The target was a TfoX C-terminal domain-containing protein from Deinococcus, with this sequence: MSVPDSASVALLLNLGDKSARMLSSVGIHTVGELRAVGPVEAYQRLQVMGERPSLTLLWAMVAGLRGEHWNTLGHKEKLSLQRQLTTE

The starting binder was this nanobody: QVKLQQSGGGLVQPGGSLRLSCAASESIRRSSYMGWYRQAPGNQRELVATILSRGRILYADSVKGRFTISRDNAKNTVYLQMNNLEPGDTAVYYCNLKILDEGPQTQDYWGQGTQVTVSS

Computed backbone of the complex, before any changes:
Amino acid sequence: MSVPDSASVALLLNLGDKSARMLSSVGIHTVGELRAVGPVEAYQRLQVMGERPSLTLLWAMVAGLRGEHWNTLGHKEKLSLQRQLTTE
Amino acid sequence: QVKLQQSGGGLVQPGGSLRLSCAASESIRRSSYMGWYRQAPGNQRELVATILSRGRILYADSVKGRFTISRDNAKNTVYLQMNNLEPGDTAVYYCNLKILDEGPQTQDYWGQGTQVTVSS
């Protein structure tokens, strides 16, 4: 059962109250807002706001938006996401 | 070691404009975020504007439409154009450089700070 875009990010698979509080600090409250900003940019916003997000949170957002557990993300995709964080 | 040299700032009346500059002491070959934070007395330092990797720009809601961040890569310099200044913009403004690596951590450098005072 997928979570609707209007729902709080706290209800998204892989995320909870702690993750939602951090995302709220960068203006992301709903699943739809997270989808629009995208997990990579959301992660970067957390970094510049001083939250020190883990890479697991990045995996959690990407997989959660697909309705999948974060631990099913493949190594190749994890590397691609990390490159997106550091690519100019 | 990278040093950030800030310039600009000062006293201005409400509605006025200022431009802040921040020059890095060397060319940054790795991906980085470069931007501005501010701290008013009694408050925590807060983000004002930053240029993320690949050129995405993030502004604090309180400054959107009034402030513009830009970067001159040839000069290793970031600018903050501040228009329509309000008394609530009074703060020490700090330039920040975050150098990214492949992990989640960043290597942070801070400028010396520049006072901006908006007073009638």

All the structures and binding effects described here came from computer prediction, and none was measured at the bench.

The first variant put leucine in place of Gly103, in the binder's CDR3, and predicted binding improved. Glycine had made no lasting contact, whereas leucine lay against the target's Leu85 and Thr86. That added nonpolar contact probably outweighed the loss of a hydrogen bond between binder Ser31 and target Glu88. This variant became the current lead.

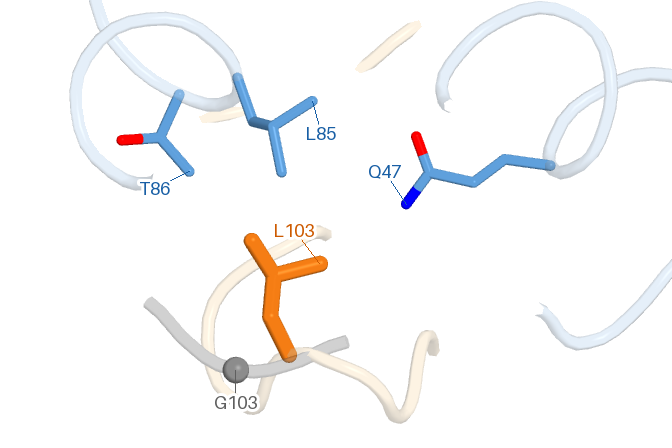
Leucine in place of Gly103 beside target Gln47, Leu85 and Thr86, with the old residue gray, the new one orange and the target's residues blue. These views use one predicted model apiece and draw its polar contacts as dashes; the description keeps to bonds found in a majority of the models.

With proline in place of Ser31, in CDR1, predicted binding was essentially unchanged. Proline still touched target Thr86 but lacked serine's hydrogen bond to its backbone. A new contact between binder Leu52 and target Glu41 may have compensated. The current lead was kept.

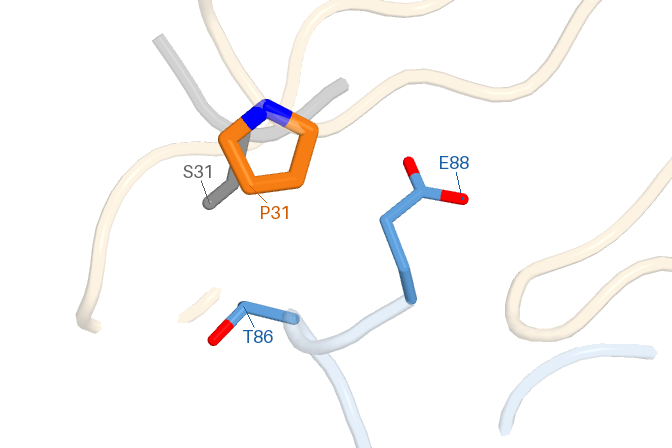
Proline in place of Ser31, near target Thr86 and Glu88.

Next came aspartate in place of Thr50 and glycine in place of Arg56, both in CDR2, with glutamate in place of Leu100 in CDR3. Predicted binding was greatly reduced. Thr50 had rested on target Val48, Arg56 had formed a salt bridge with target Glu41, and Leu100 had only grazed the surface. The variant could not be placed reliably, so its contacts were unknown, but removing a salt bridge and putting a charge beside valine were plausible costs.

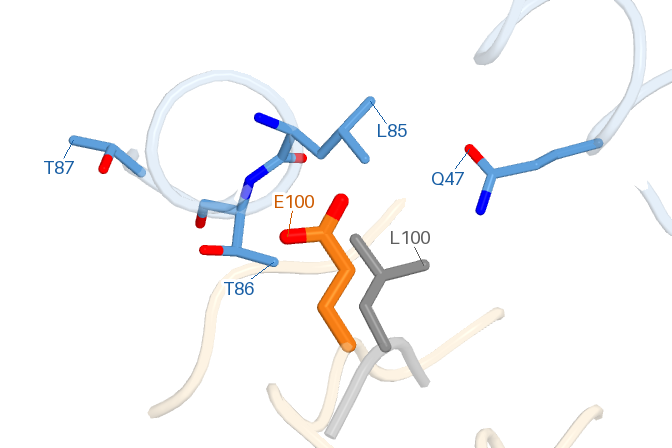
Glutamate in place of Leu100, laid onto the earlier design's pose near target Gln47, Leu85 and Thr86.

Asparagine in place of Ser31, together with aspartate in place of Ser53 in CDR2, sharply reduced predicted binding. Both positions lost hydrogen bonds to the target's backbone, at Thr86 and Leu85 respectively, although the aspartate still bonded to target Gln44. Binder Tyr33 also let go of target Gln47 and bonded to the target's Leu85 backbone instead, so some of the harm may have been indirect.

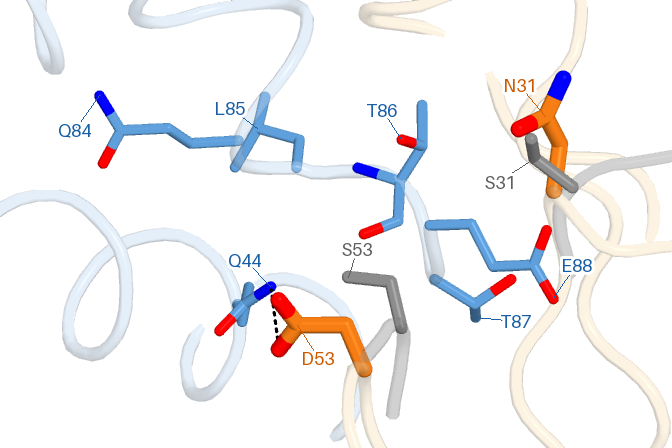
Aspartate in place of Ser53 and asparagine in place of Ser31, with target Gln44 and Gln84 through Glu88.

Arginine in place of Met34 in CDR1 and alanine in place of Pro104 in CDR3 improved predicted binding. Neither residue at position 34 held a contact with the target. Proline had leaned on target Leu55, while alanine sat against target Leu85 and made a backbone hydrogen bond to target Gln47. Removing the rigid ring may have let the loop settle differently, though neither mutation was tested alone. Binder Ser31 lost its bond to target Thr86, and binder Arg56 came near the like charge of target Arg45. Both mutations joined Leu103 in the current lead.

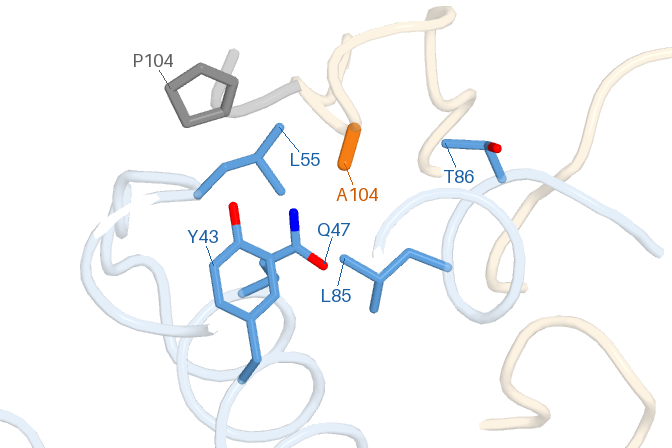
Alanine in place of Pro104, with the old binder laid onto the new pose near target Gln47, Leu55 and Leu85.

In CDR2, tyrosine in place of Leu52 and arginine in place of Ser53 reduced predicted binding. Tyrosine kept leucine's contact with target Gln44. Arginine gained a salt bridge to target Glu88 but gave up serine's hydrogen bonds to the target's Gln44 and Leu85 backbone, suggesting that a short hydroxyl side chain suited this spot better.

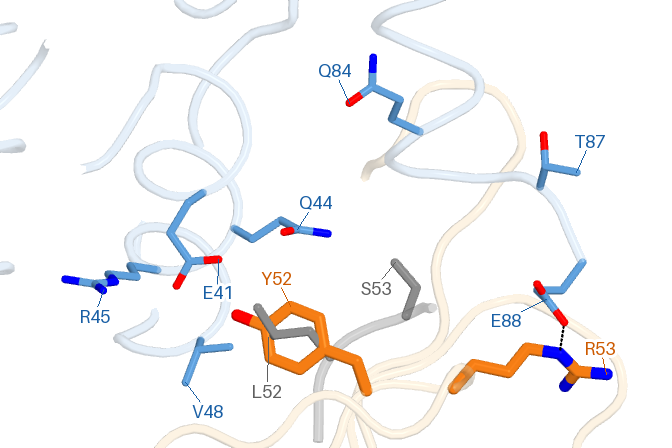
Arginine in place of Ser53 and tyrosine in place of Leu52, near target Gln44 and Glu88.

Another variant carried leucine in place of Tyr33, isoleucine in place of Leu58 and tyrosine in place of Asp101, one in each CDR. Predicted binding was much reduced. Tyr33 had spread across the target's Gln44, Gln47 and Val48 and hydrogen-bonded to Gln47, whereas leucine reached only Val48. Binder positions 58 and 101 were marginal before and after, which made the missing Tyr33 the likeliest cause.

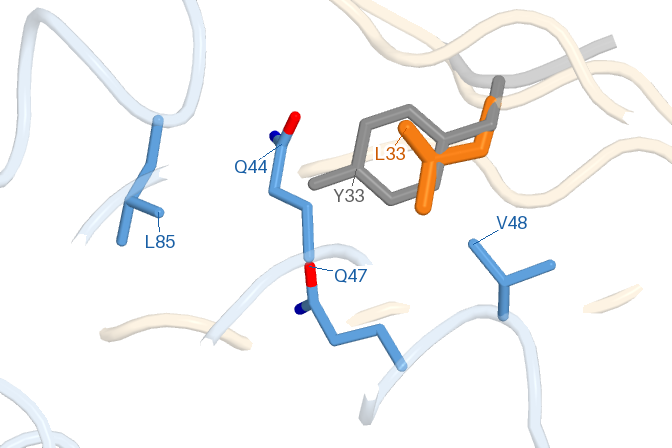
Leucine in place of Tyr33, facing target Gln44, Gln47 and Val48.

Proline in place of Leu58, on its own, reduced predicted binding. Leucine had brushed the target's Glu41, Arg45 and Val48, and proline held none of them. Contacts were actually gained elsewhere, so the interface did not readily explain the result. Proline may have strained the CDR2 backbone.

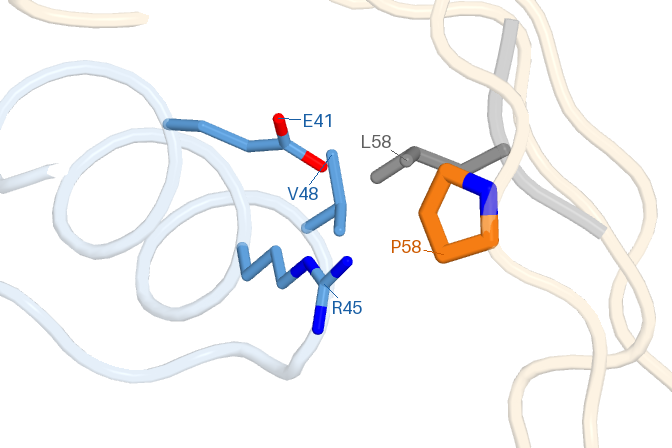
Proline in place of Leu58, near target Glu41, Arg45 and Val48.

With leucine in place of Ser31 and tyrosine in place of Arg56, predicted binding was severely reduced. In the current lead, Ser31 bonded to the target's Leu85 backbone and touched its Thr86 and Thr87, while Arg56 paired with target Glu41. No trustworthy arrangement emerged for the variant, so a poor fit of bulky groups at these polar sites remained a guess.

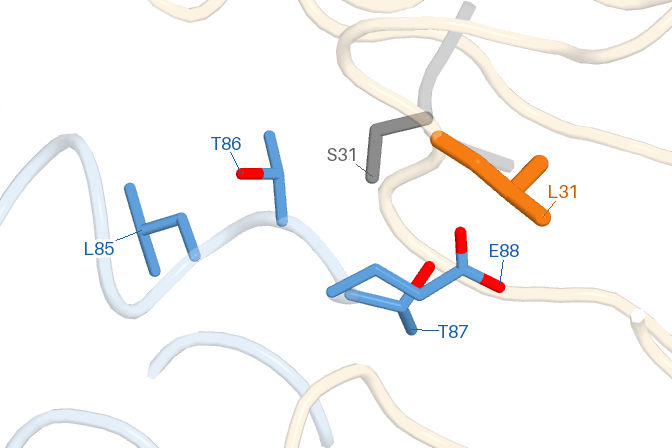
Leucine in place of Ser31, alongside target Leu85 through Glu88.

Tyrosine in place of Arg30, phenylalanine in place of Tyr33 and tyrosine in place of Arg54 together reduced predicted binding. Position 30 stayed at the fringe, near target Glu88. Position 54 traded contacts with the target's Gln84 and Glu88 for contact with its Thr87 and backbone hydrogen bonds to its last two residues. Phenylalanine covered the same residues as Tyr33 but, lacking the hydroxyl, lost the bond to target Gln47, which may have been the costly part.

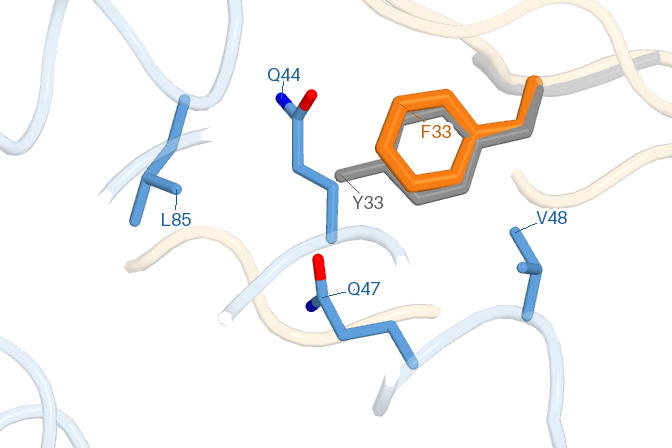
Phenylalanine in place of Tyr33, against target Gln44, Gln47 and Val48.

When methionine in place of Tyr33 was paired with isoleucine in place of Leu58, predicted binding was reduced. Isoleucine, like leucine, only skimmed the target. Methionine still reached the target's Gln44, Gln47 and Val48 but made no hydrogen bond, again suggesting that covering this patch was only part of tyrosine's job.

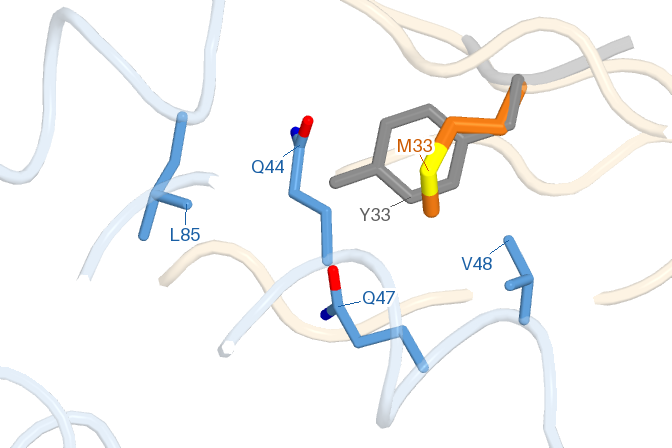
Methionine in place of Tyr33, beside target Gln44, Gln47 and Val48.

Alanine in place of Ser53, leucine in place of Arg56 and tyrosine in place of Leu103 gave reduced predicted binding. Alanine lost both of serine's hydrogen bonds, and leucine touched target Glu41 without being able to pair with its charge. Position 103 by now made only glancing contact with the target's Leu55 and Gln82, whichever residue it held, so the lost polar bonds seemed the better explanation.

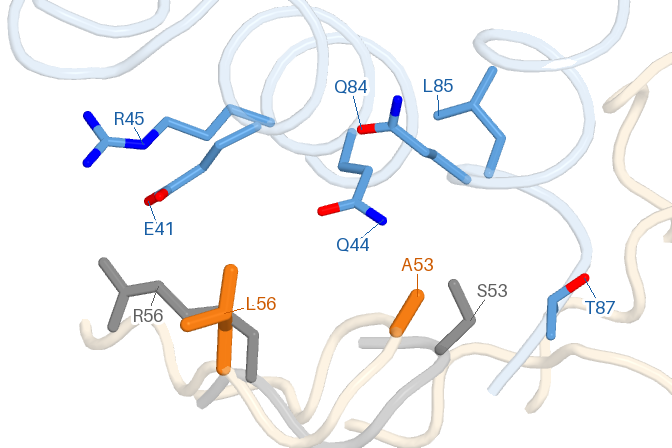
Alanine in place of Ser53 and leucine in place of Arg56, near target Glu41, Gln44 and Leu85.

Proline in place of Ser31, threonine in place of Ser53 and asparagine in place of Arg56 gave improved predicted binding. Proline gave up the bond to the target's Leu85 backbone and nestled against its Thr86 and Glu88. Threonine kept the hydrogen bond to target Gln44 and switched its backbone partner from target Leu85 to Thr87. Asparagine replaced the salt bridge to target Glu41 with a hydrogen bond, perhaps relieving repulsion from target Arg45. No single mutation could be credited, though proline alone had earlier been neutral. All three entered the current lead.

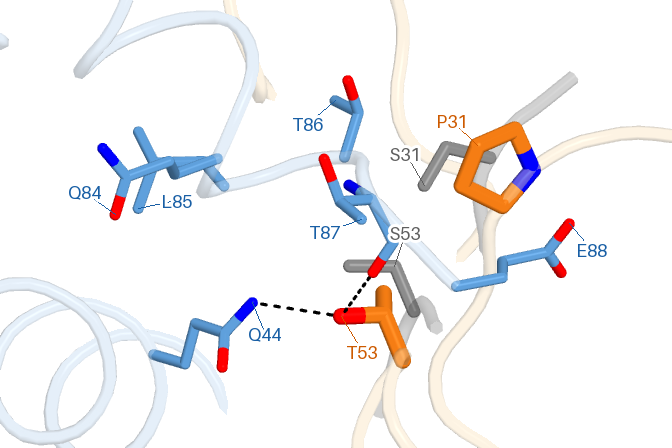
Threonine in place of Ser53 and proline in place of Ser31, with target Gln44 and Gln84 through Glu88.

Leucine in place of Tyr33, this time with tyrosine in place of Lys98 in CDR3, strongly reduced predicted binding. Leucine again reached only target Val48. The new tyrosine met target Gln47 more fully than lysine had, but the hydrogen bonds to that glutamine from binder positions 33 and 104 were both gone. A ring supplied from elsewhere apparently could not stand in for Tyr33.

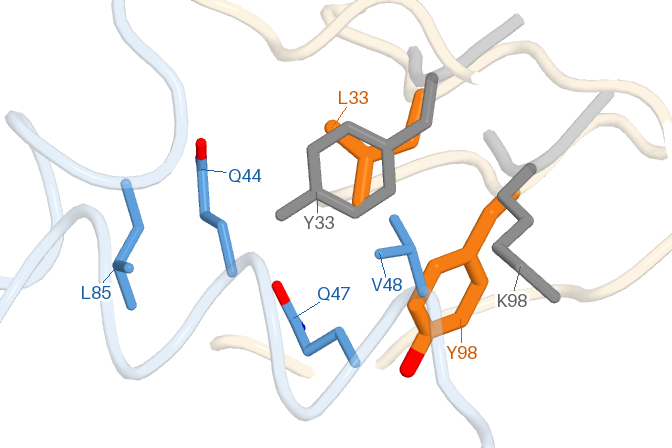
Leucine in place of Tyr33 and tyrosine in place of Lys98, around target Gln44, Gln47 and Val48.

Then came phenylalanine in place of Tyr33, glutamine in place of Leu52 and phenylalanine in place of Leu58, and predicted binding was greatly reduced. Leu52 had lain against the target's Glu41 and Gln44, and Leu58 against its Arg45. The new complex was too uncertain to read, but altering both leucines while removing Tyr33's hydroxyl may have disturbed too much along one target helix.

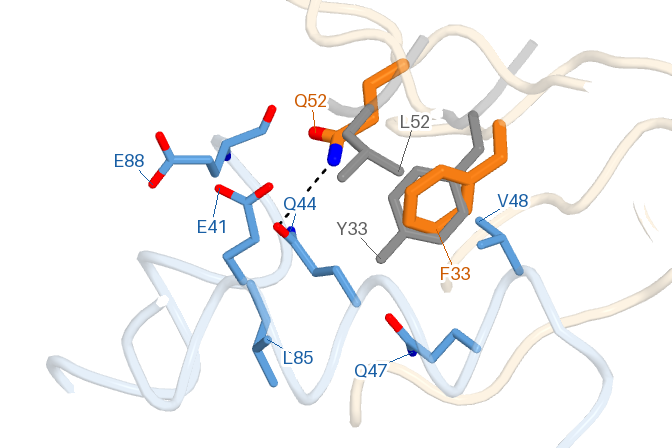
Phenylalanine in place of Tyr33 and glutamine in place of Leu52, near target Glu41, Gln44 and Gln47.

With arginine in place of Asn56, glutamine in place of Glu102 and leucine in place of Thr106, predicted binding was reduced. Arginine recovered the salt bridge to target Glu41 but again sat near target Arg45, consistent with repulsion there. In CDR3, position 102 lost its backbone hydrogen bond to target Gln82, while leucine made fuller contact with target Gln47. Binder Thr53 also lost its bond to target Thr87, leaving several possible causes.

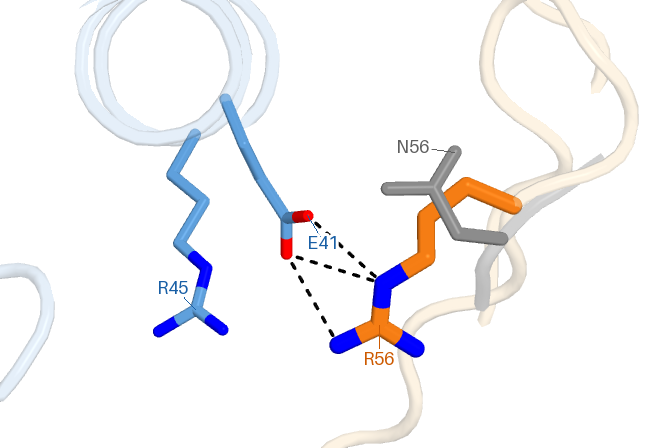
Arginine in place of Asn56, beside target Glu41 and Arg45.

Valine in place of Thr53, asparagine in place of Arg54 and aspartate in place of Thr106 reduced predicted binding. Valine, shaped like threonine but without its hydroxyl, touched the target's Thr86 and Glu88 yet lost both hydrogen bonds, a likely cost. Asparagine scarcely reached the target's Thr87 and Glu88, where arginine had rested, and position 106 stayed peripheral.

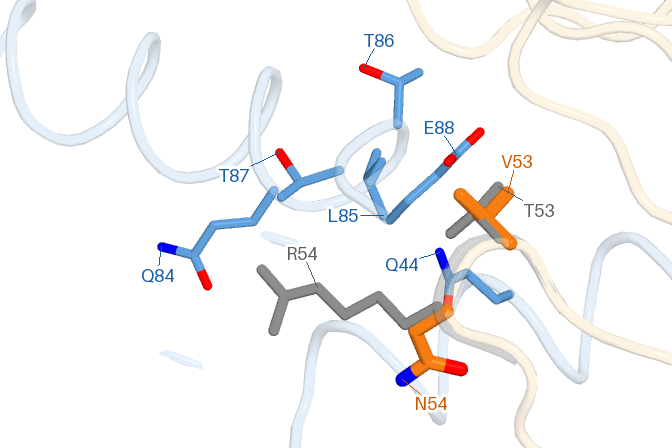
Valine in place of Thr53 and asparagine in place of Arg54, near target Gln44, Thr87 and Glu88.

The best design overall therefore carried Pro31, Arg34, Thr53, Asn56, Leu103 and Ala104. Its interface was modelled with confidence, and its predicted binding was greatly improved over the start. Its sequence was: QVKLQQSGGGLVQPGGSLRLSCAASESIRRPSYRGWYRQAPGNQRELVATILTRGNILYADSVKGRFTISRDNAKNTVYLQMNNLEPGDTAVYYCNLKILDELAQTQDYWGQGTQVTVSS

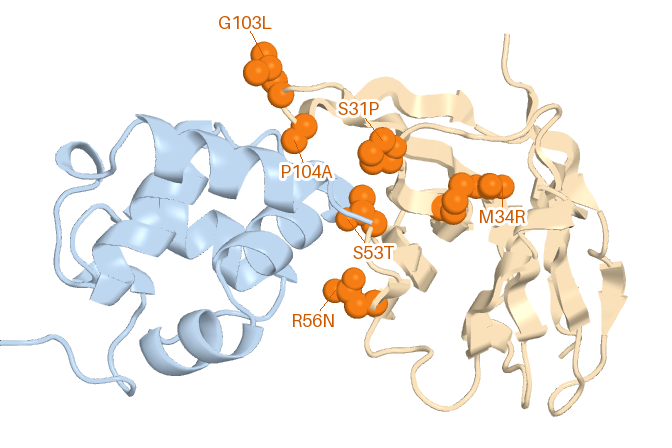
The whole final complex, with the target pale blue, the binder pale orange and the side chains that differ from the start as orange spheres.

Taken together, the predictions favored a binder that held both the target's helix from Glu41 to Met49 and its C-terminal stretch from Gln82 to Glu88. At the center they favored binder Tyr33, with a ring to cover the helix and a hydroxyl for target Gln47. They also favored a small hydroxyl side chain at binder position 53, linking target Gln44 to the C-terminal backbone, and neutral, polar asparagine at 56, where target Glu41 had a positive neighbor. These preferences were inferred from combined mutations.

Around that center, the binder's Tyr37, Leu47, Thr50, Leu52 and Leu58 lined the helix, while its Pro31, Arg54, Leu100 and Glu102 met the C-terminal stretch. In CDR3, leucine was favored over glycine at 103, and alanine at 104 accompanied a further gain. The predictions argued against replacing Tyr33, removing the hydroxyl at 53, putting proline at 58, or assuming that an added salt bridge would repay the hydrogen bonds it displaced.